# Fitting an antibody to a pentapeptide repeat face

A flat protein face offers little room to bury a side chain. On this cyanobacterial pentapeptide repeat-containing protein, exposed tryptophans and aliphatic residues lie among serines and charged groups, so a binder must cover greasy surface while satisfying the polar atoms beside it. Every structure and binding effect described here was computed, not measured.

Target sequence: MDTCELLKLYAVGERDFPETKLSNADLVGENLSGINLSRSIIWSTNLSNTSLKRANLMLTSLAWSDLSGANLSGANLSGADLSGANLSGADLRGADLSGTILIQVNLAGAIMPDGITQN

Starting antibody Fv: VH: EVQLVQSGAEVKKPGSSVKVSCKASGGSSSRFAASWVRQAPGQGLEWMGGIIPLYDFTNYAQKFQGRVTITADESTSTAYMELSSLRSEDTAVYYCARGNDEDSTEPFAFTSWGQGTLVTVSS VL: NFMLTQPHSVSESPGKTVTISCTRSSGNIGKHGLYWYQQRPGSAPTTVIYRYNQRPSGVPDRFSGSIDSSSNSASLTISGLKTEDEADYYCQSFDPSLDSAVFGGGTKLTVL

This is the structural model for those sequences.
Amino acid sequence: MDTCELLKLYAVGERDFPETKLSNADLVGENLSGINLSRSIIWSTNLSNTSLKRANLMLTSLAWSDLSGANLSGANLSGADLSGANLSGADLRGADLSGTILIQVNLAGAIMPDGITQN
Amino acid sequence: EVQLVQSGAEVKKPGSSVKVSCKASGGSSSRFAASWVRQAPGQGLEWMGGIIPLYDFTNYAQKFQGRVTITADESTSTAYMELSSLRSEDTAVYYCARGNDEDSTEPFAFTSWGQGTLVTVSS
Amino acid sequence: NFMLTQPHSVSESPGKTVTISCTRSSGNIGKHGLYWYQQRPGSAPTTVIYRYNQRPSGVPDRFSGSIDSSSNSASLTISGLKTEDEADYYCQSFDPSLDSAVFGGGTKLTVL
Repeated sequence: MDTCELLKLYAVGERDFPETKLSNADLVGENLSGINLSRSIIWSTNLSNTSLKRANLMLTSLAWSDLSGANLSGANLSGADLSGANLSGADLRGADLSGTILIQVNLAGAIMPDGITQN
Repeated sequence: EVQLVQSGAEVKKPGSSVKVSCKASGGSSSRFAASWVRQAPGQGLEWMGGIIPLYDFTNYAQKFQGRVTITADESTSTAYMELSSLRSEDTAVYYCARGNDEDSTEPFAFTSWGQGTLVTVSS
Repeated sequence: NFMLTQPHSVSESPGKTVTISCTRSSGNIGKHGLYWYQQRPGSAPTTVIYRYNQRPSGVPDRFSGSIDSSSNSASLTISGLKTEDEADYYCQSFDPSLDSAVFGGGTKLTVL
């Protein structure tokens, strides 16, 4: 599935995209609030300034992706793999980070699940 | 630490197929993955393809597309690579490789390597 | 997609320092991981550097990795060279355009 197809389906009300493969994609600034991308591969994808509010990203690989400035408030990131991802300035308030892999993640300026800004 | 043990050496005729196994032990099976890398005599390392069952992901290098099939049995932590329509230039050592669940989970970060399986294709 | 270019061979005397380069033809070398593997004759590869500059447990601290964004290249540096360092060295990175691994052509290190 490519980004154009994803965005078209989202615009007509589809929210359920488990096991989706999106590598090297450009989704800058898109509104994907409430999307289900559980168990997906989202490698090296530009998600900067994207709304992923309350998104289901459970067990999703986001390795090397740019999530800078993204709204991830209330998102389910349990078991997700964020290795090498950029989350600088991201909003993670109320996000579920249980078992999330955070190796070499940039969290500068991110609002953590408890509401405390990371430095 | 994950240890990878491969099946033994094989001698094959041109036009036949070979299936090499790679069994993982000592690691977590929740993020099982395997890549296959080959090395012809005197040559470098060449990625053939990989599998990640958690994501229903399988991919192959274009050079091998249509001749290689990579599968996995998660219950035994074993990956398989089958190469068909063998030619003499397929004579090589075939390695499986993967990352460790705890040290590297990023795509194609190889921290563990199998011992290699020599496949000789001769008439 | 891209290529990783390494010199075919390098040599240096025991006790000295050698640097092996790995140049990425396109894209940003700093974005997708860069790994180094050592392969002694007749042996399987082993990992000596992962994620640009990190050493796995058991790898001597005389092995180090670095990147240079301006030349889009990585370097494996081996100080205090020992005869057991004589091996082939491969760099490798992830290609997000093809969801694949790309190896450099390899560098034969000879310790004189």

Numbering runs sequentially along each chain. Antibody residues are labelled VH or VL, and unlabelled residues belong to the target. Each mutant was made from, and compared with, the best design so far, called the incumbent.

## The polar contacts

The first mutant combined VH T to R at position 105 with VL K to Y at position 31, R to Q at position 51 and D to Y at position 99. VH T105 had hydrogen-bonded to D81, VL K31 had grazed W64, and VL R51 had rested on I103 and Q104. VL D99 had bonded to S23 and touched W43.

Predicted binding was far weaker. No reliable bound arrangement emerged, so the cause could not be traced.

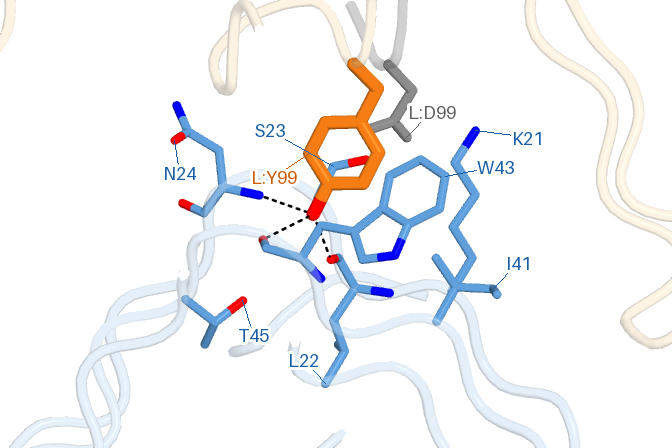
VL D to Y at position 99 is shown near S23 and W43, with the old side chain gray, the new one orange and target residues blue. Throughout, dashed lines are the polar contacts of just the one model drawn; some don't hold up in repeat predictions, and the text doesn't count them.

## CDR-H2 and the surrounding loops

Next came VH L to I at position 54 and VL S to E at position 100. The VH L54 backbone had bonded to R39, while VL S100 had no steady contact.

The pair was predicted to be tolerated, without displacing the incumbent. Neither new residue engaged the target, but VH Y55 gained a bond to the S61 backbone, perhaps compensating.

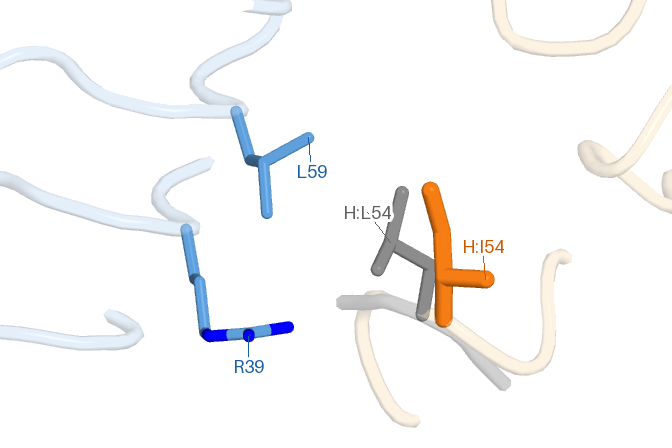
VH L to I at position 54 is shown beside R39 and L59.

The same leucine, with its backbone bond to R39, changed again in VH L to F at position 54, alongside VH A to G at position 33, a noncontacting site.

This mutant ranked higher and became the incumbent. VH F54 kept the bond and reached L59, the VL P96 backbone bonded to S23, and VL R51 left I103. The ring may have covered hydrophobic surface that leucine and isoleucine missed, although the glycine could also have contributed.

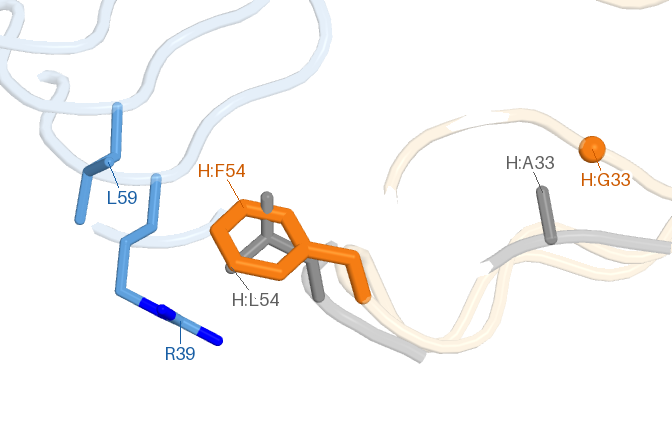
VH L to F at position 54 and A to G at position 33 are shown with R39 and L59.

VH A to L at position 109 and VL Y to N at position 52 then replaced residues that made no lasting contact.

The result was a predicted gain, and both were carried forward. Neither engaged the target, but VH F54 now lay against R39 and the VH D56 backbone bonded to K21, while VL P96 lost its S23 bond. The benefit was probably indirect.

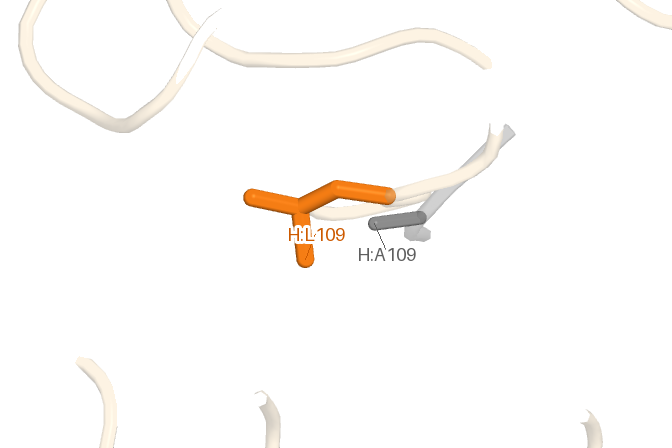
VH A to L at position 109 is shown with no target residue nearby.

## Around the tryptophans and I41

Another mutant joined VH D to I at position 56 and F to I at position 57 with VL F to V at position 94 and P to V at position 96. VH D56 had its backbone bond to K21, and VH F57 had covered K21, I41 and W43. VL F94 had touched W43, and VL P96 had met N24 and S44.

It ranked far lower. VH I56 only brushed E19, VH I57 retained just I41, and both valines met W64. VL D99 traded S23 and W43 for a salt bridge with K21. Uncovering W43 plausibly contributed to the loss.

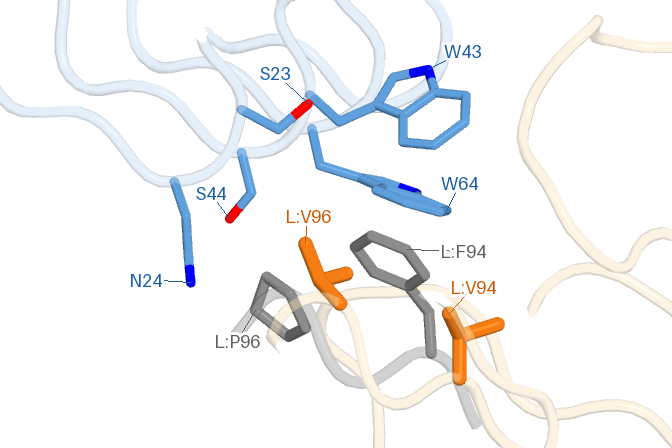
VL P to V at position 96 and F to V at position 94 are shown near N24, W43, S44 and W64.

VL P to V at position 96 recurred with VL H to L at position 32, VH I to Y at position 52 and VH T to H at position 105. The proline had touched N24 and S44, and VL H32 had bonded to S44 while leaning on W64. VH I52 had contacted W43, and VH T105 had bonded to D81.

A large predicted loss followed. VH Y52 met W43, VH H105 met I101, VL L32 met W64, and VL V96 met N24 and W43. However, hydrogen bonds to D81, S44, L59, K21 and S23 disappeared, suggesting that packing could not replace the polar network.

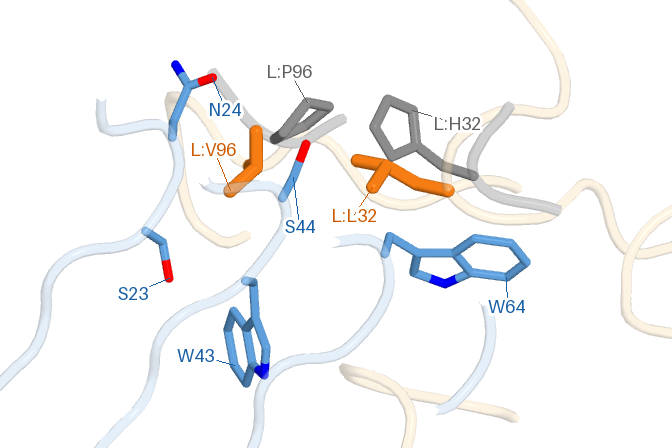
VL P to V at position 96 and H to L at position 32 are shown with N24, W43, S44 and W64.

VH Y to E at position 55 was paired with VL G to A at position 33. The tyrosine had spanned R39, S40, I41 and S61 and bonded to the L59 backbone; the glycine had skimmed W64.

The pair was predicted to impair binding severely, and the complex could not be modelled confidently. Glutamate lacks both the broad ring and the donor hydroxyl, a plausible cause, though the alanine's effect was not separated.

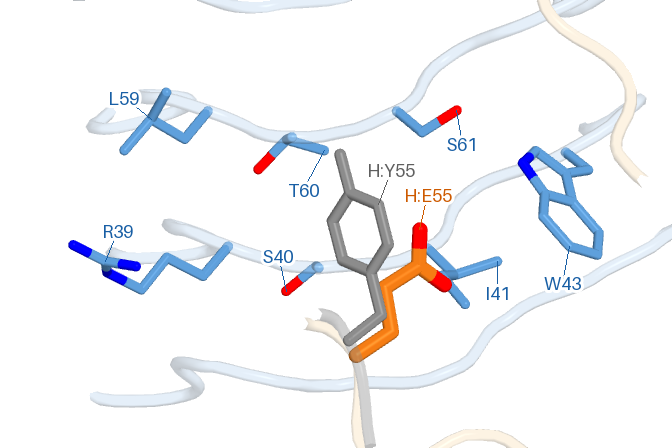
VH Y to E at position 55 is overlaid on the incumbent's pose near R39, I41, L59 and S61.

The next substitutions were VH P to R at position 107 and VL K to R at position 31. The proline had sat against W43, and the lysine had just reached W64.

Predicted binding was much weaker. VH R107 contacted both tryptophans, VL R31 still grazed W64, and VH D56 lost its K21 bond. These contacts explained little; proline's rigidity may have mattered to the loop.

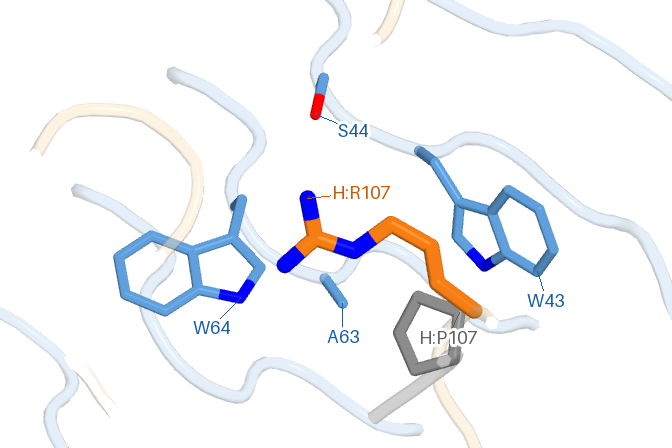
VH P to R at position 107 is shown beside W43 and W64.

VH F to R at position 54 and Y to T at position 55 changed adjacent rings. The first had covered R39 and L59; the second had lain across R39, S40, I41 and S61 and bonded to L59.

This was predicted to be highly damaging. Neither replacement held a steady contact. VH I52 reached I41 and VL D99 paired with K21, but these apparently could not offset the missing aromatic surface.

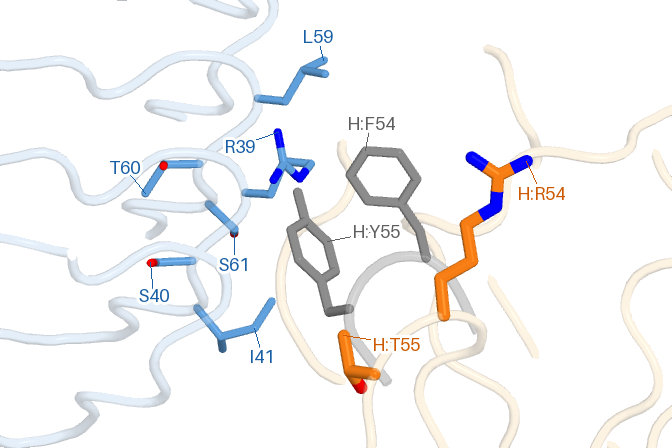
VH Y to T at position 55 and F to R at position 54 are shown near R39, I41, L59 and S61.

## The VH loops and the interface rim

One mutant altered only VH residues without steady target contacts: S to T at position 28, F to Q at position 32, T to I at position 58 and F to G at position 108.

The set was predicted to improve binding and became part of the incumbent. The new residues also stayed off the target, but VH R31 gained a bond to the L59 backbone. Altered loop shape was a possible reason, with no single substitution identifiable as the cause.

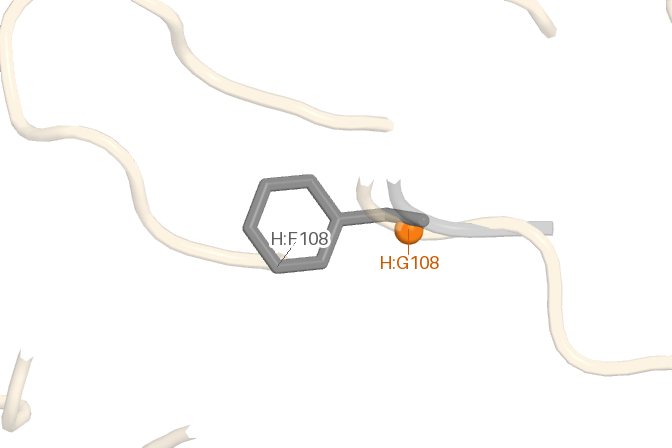
VH F to G at position 108 is shown with no target residue close enough to draw.

VH S to G at position 104 came with VL F to N at position 94. The serine had lightly touched D81, S83, I101 and I103, while the phenylalanine now covered both tryptophans.

The mutant ranked far below the incumbent. VL N94 merely brushed W64, and VH G104 grazed D81 and I101. VH T105 switched its bonding from D81 to W43 and S61, VH P107 left W64, and VH R31 lost its L59 bond. Reduced tryptophan coverage and a shifted CDR-H3 were both plausible causes.

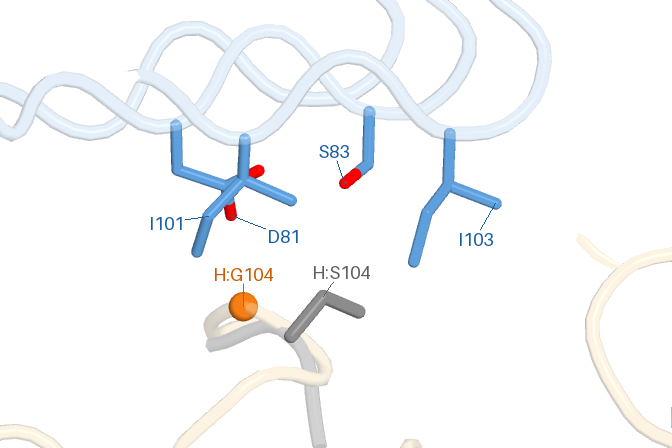
VH S to G at position 104 is shown with D81, S83, I101 and I103.

Two VH reversions, G to A at position 33 and I to T at position 58, accompanied VH E to Q at position 102 and VL S to N at position 97. Only the serine had touched the target, faintly, at N24.

Predicted binding was essentially unchanged, so the incumbent stayed. VL N97 hydrogen-bonded to N24, and VL D99 formed a salt bridge with K21. Such polar contacts may only have repaid the cost of displacing water.

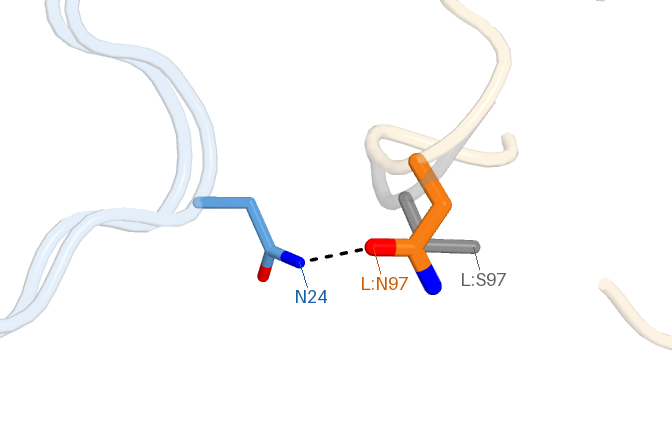
VL S to N at position 97 is shown beside N24.

## Around W64 and L59

VH Q to F at position 32, a reversion at a noncontacting site, was tested with VH E to F at position 106, where glutamate had lain against W64.

The predicted loss was large. VH F106 reached W43, A63 and W64, and nearby residues gained hydrogen bonds, but VH P107 and VL F94 both lost W64. The new ring may have displaced its neighbours, or the reversion may have undone an indirect benefit.

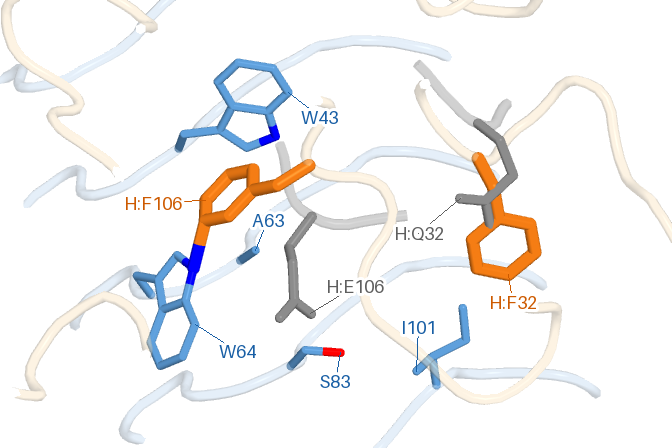
VH E to F at position 106 and Q to F at position 32 are shown with W43, A63 and W64.

Then came VH R to N at position 31 and Y to F at position 55. The arginine had touched L59 and bonded to the L59 and G79 backbones. Besides its ring contacts, the tyrosine had bonded to L59 and, through its own backbone, K21.

This pair ranked much lower. VH F55 preserved the ring contacts but neither bond, and VH N31 disengaged. Hydrogen bonding to the target's backbone therefore appeared valuable, although each substitution's share was unknown.

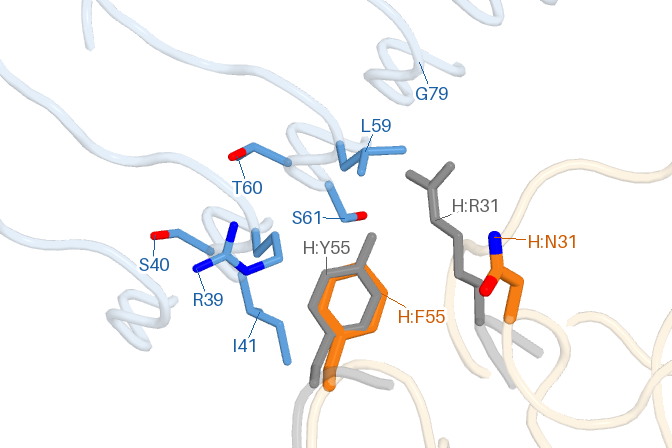
VH Y to F at position 55 and R to N at position 31 are shown near I41, L59, S61 and G79.

VH I to H at position 52, F to W at position 54 and T to V at position 105 were combined with VL H to F at position 32. The isoleucine had touched W43, and the phenylalanine R39 and L59. The threonine had bonded to D81, and the histidine to S44 while contacting W64.

Predicted binding fell sharply, leaving no trustworthy pose to inspect. Valine and phenylalanine cannot form side-chain hydrogen bonds to D81 and S44, which offered one possible explanation.

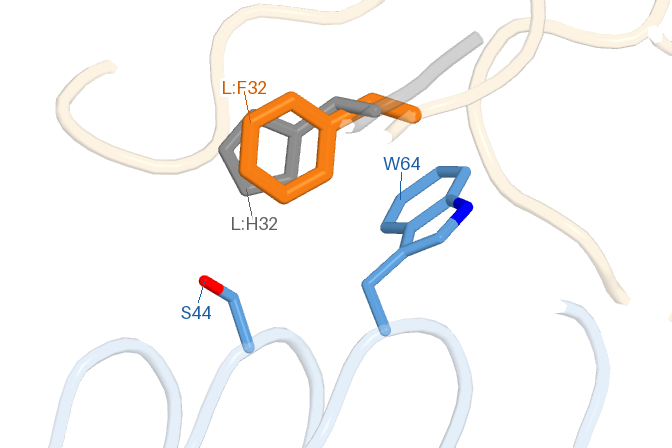
VL H to F at position 32 is shown with S44 and W64.

## What this target wants from a binder

The best design ranked far above the start and had a confidently predicted interface. It carried VH T28, Q32, G33, F54, I58, G108 and L109, plus VL N52.

Its sequence: VH: EVQLVQSGAEVKKPGSSVKVSCKASGGTSSRQGASWVRQAPGQGLEWMGGIIPFYDFINYAQKFQGRVTITADESTSTAYMELSSLRSEDTAVYYCARGNDEDSTEPGLFTSWGQGTLVTVSS VL: NFMLTQPHSVSESPGKTVTISCTRSSGNIGKHGLYWYQQRPGSAPTTVIYRNNQRPSGVPDRFSGSIDSSSNSASLTISGLKTEDEADYYCQSFDPSLDSAVFGGGTKLTVL

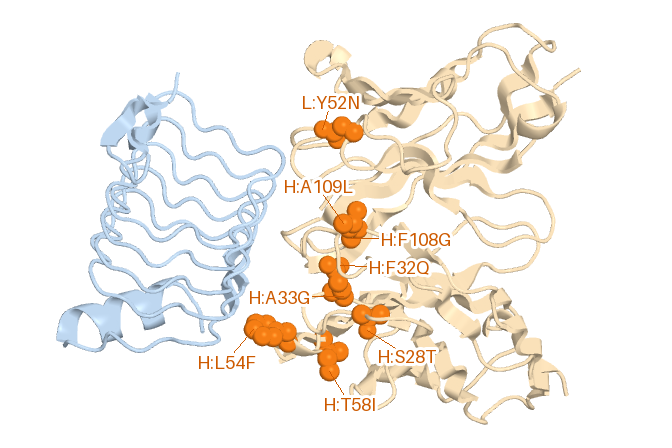
The whole final complex is shown with the target pale blue, the binder pale orange and side chains differing from the start as orange spheres.

The predictions favored an aromatic CDR-H2, with VH F54 over R39 and L59, VH Y55 across I41 and S61, and VH F57 reaching W43. Around the tryptophans, they favored keeping the nonpolar surfaces of VH I52, VH P107 and VL F94, with VH E106 and VL P96 alongside.

They also favored matched hydrogen-bond partners: VH R31 and the VH Y55 hydroxyl for exposed target backbone, VH T105 for D81, VL H32 for S44 and VL D99 for S23. Because substitutions came in groups, these individual preferences remain inferences.

The predictions disfavored combinations that shrank the contacting rings, removed those polar partners or crowded CDR-H3 with bulkier side chains. Every predicted gain left the central contacting side chains in place, and of the retained substitutions, only VH F54 steadily touched the target.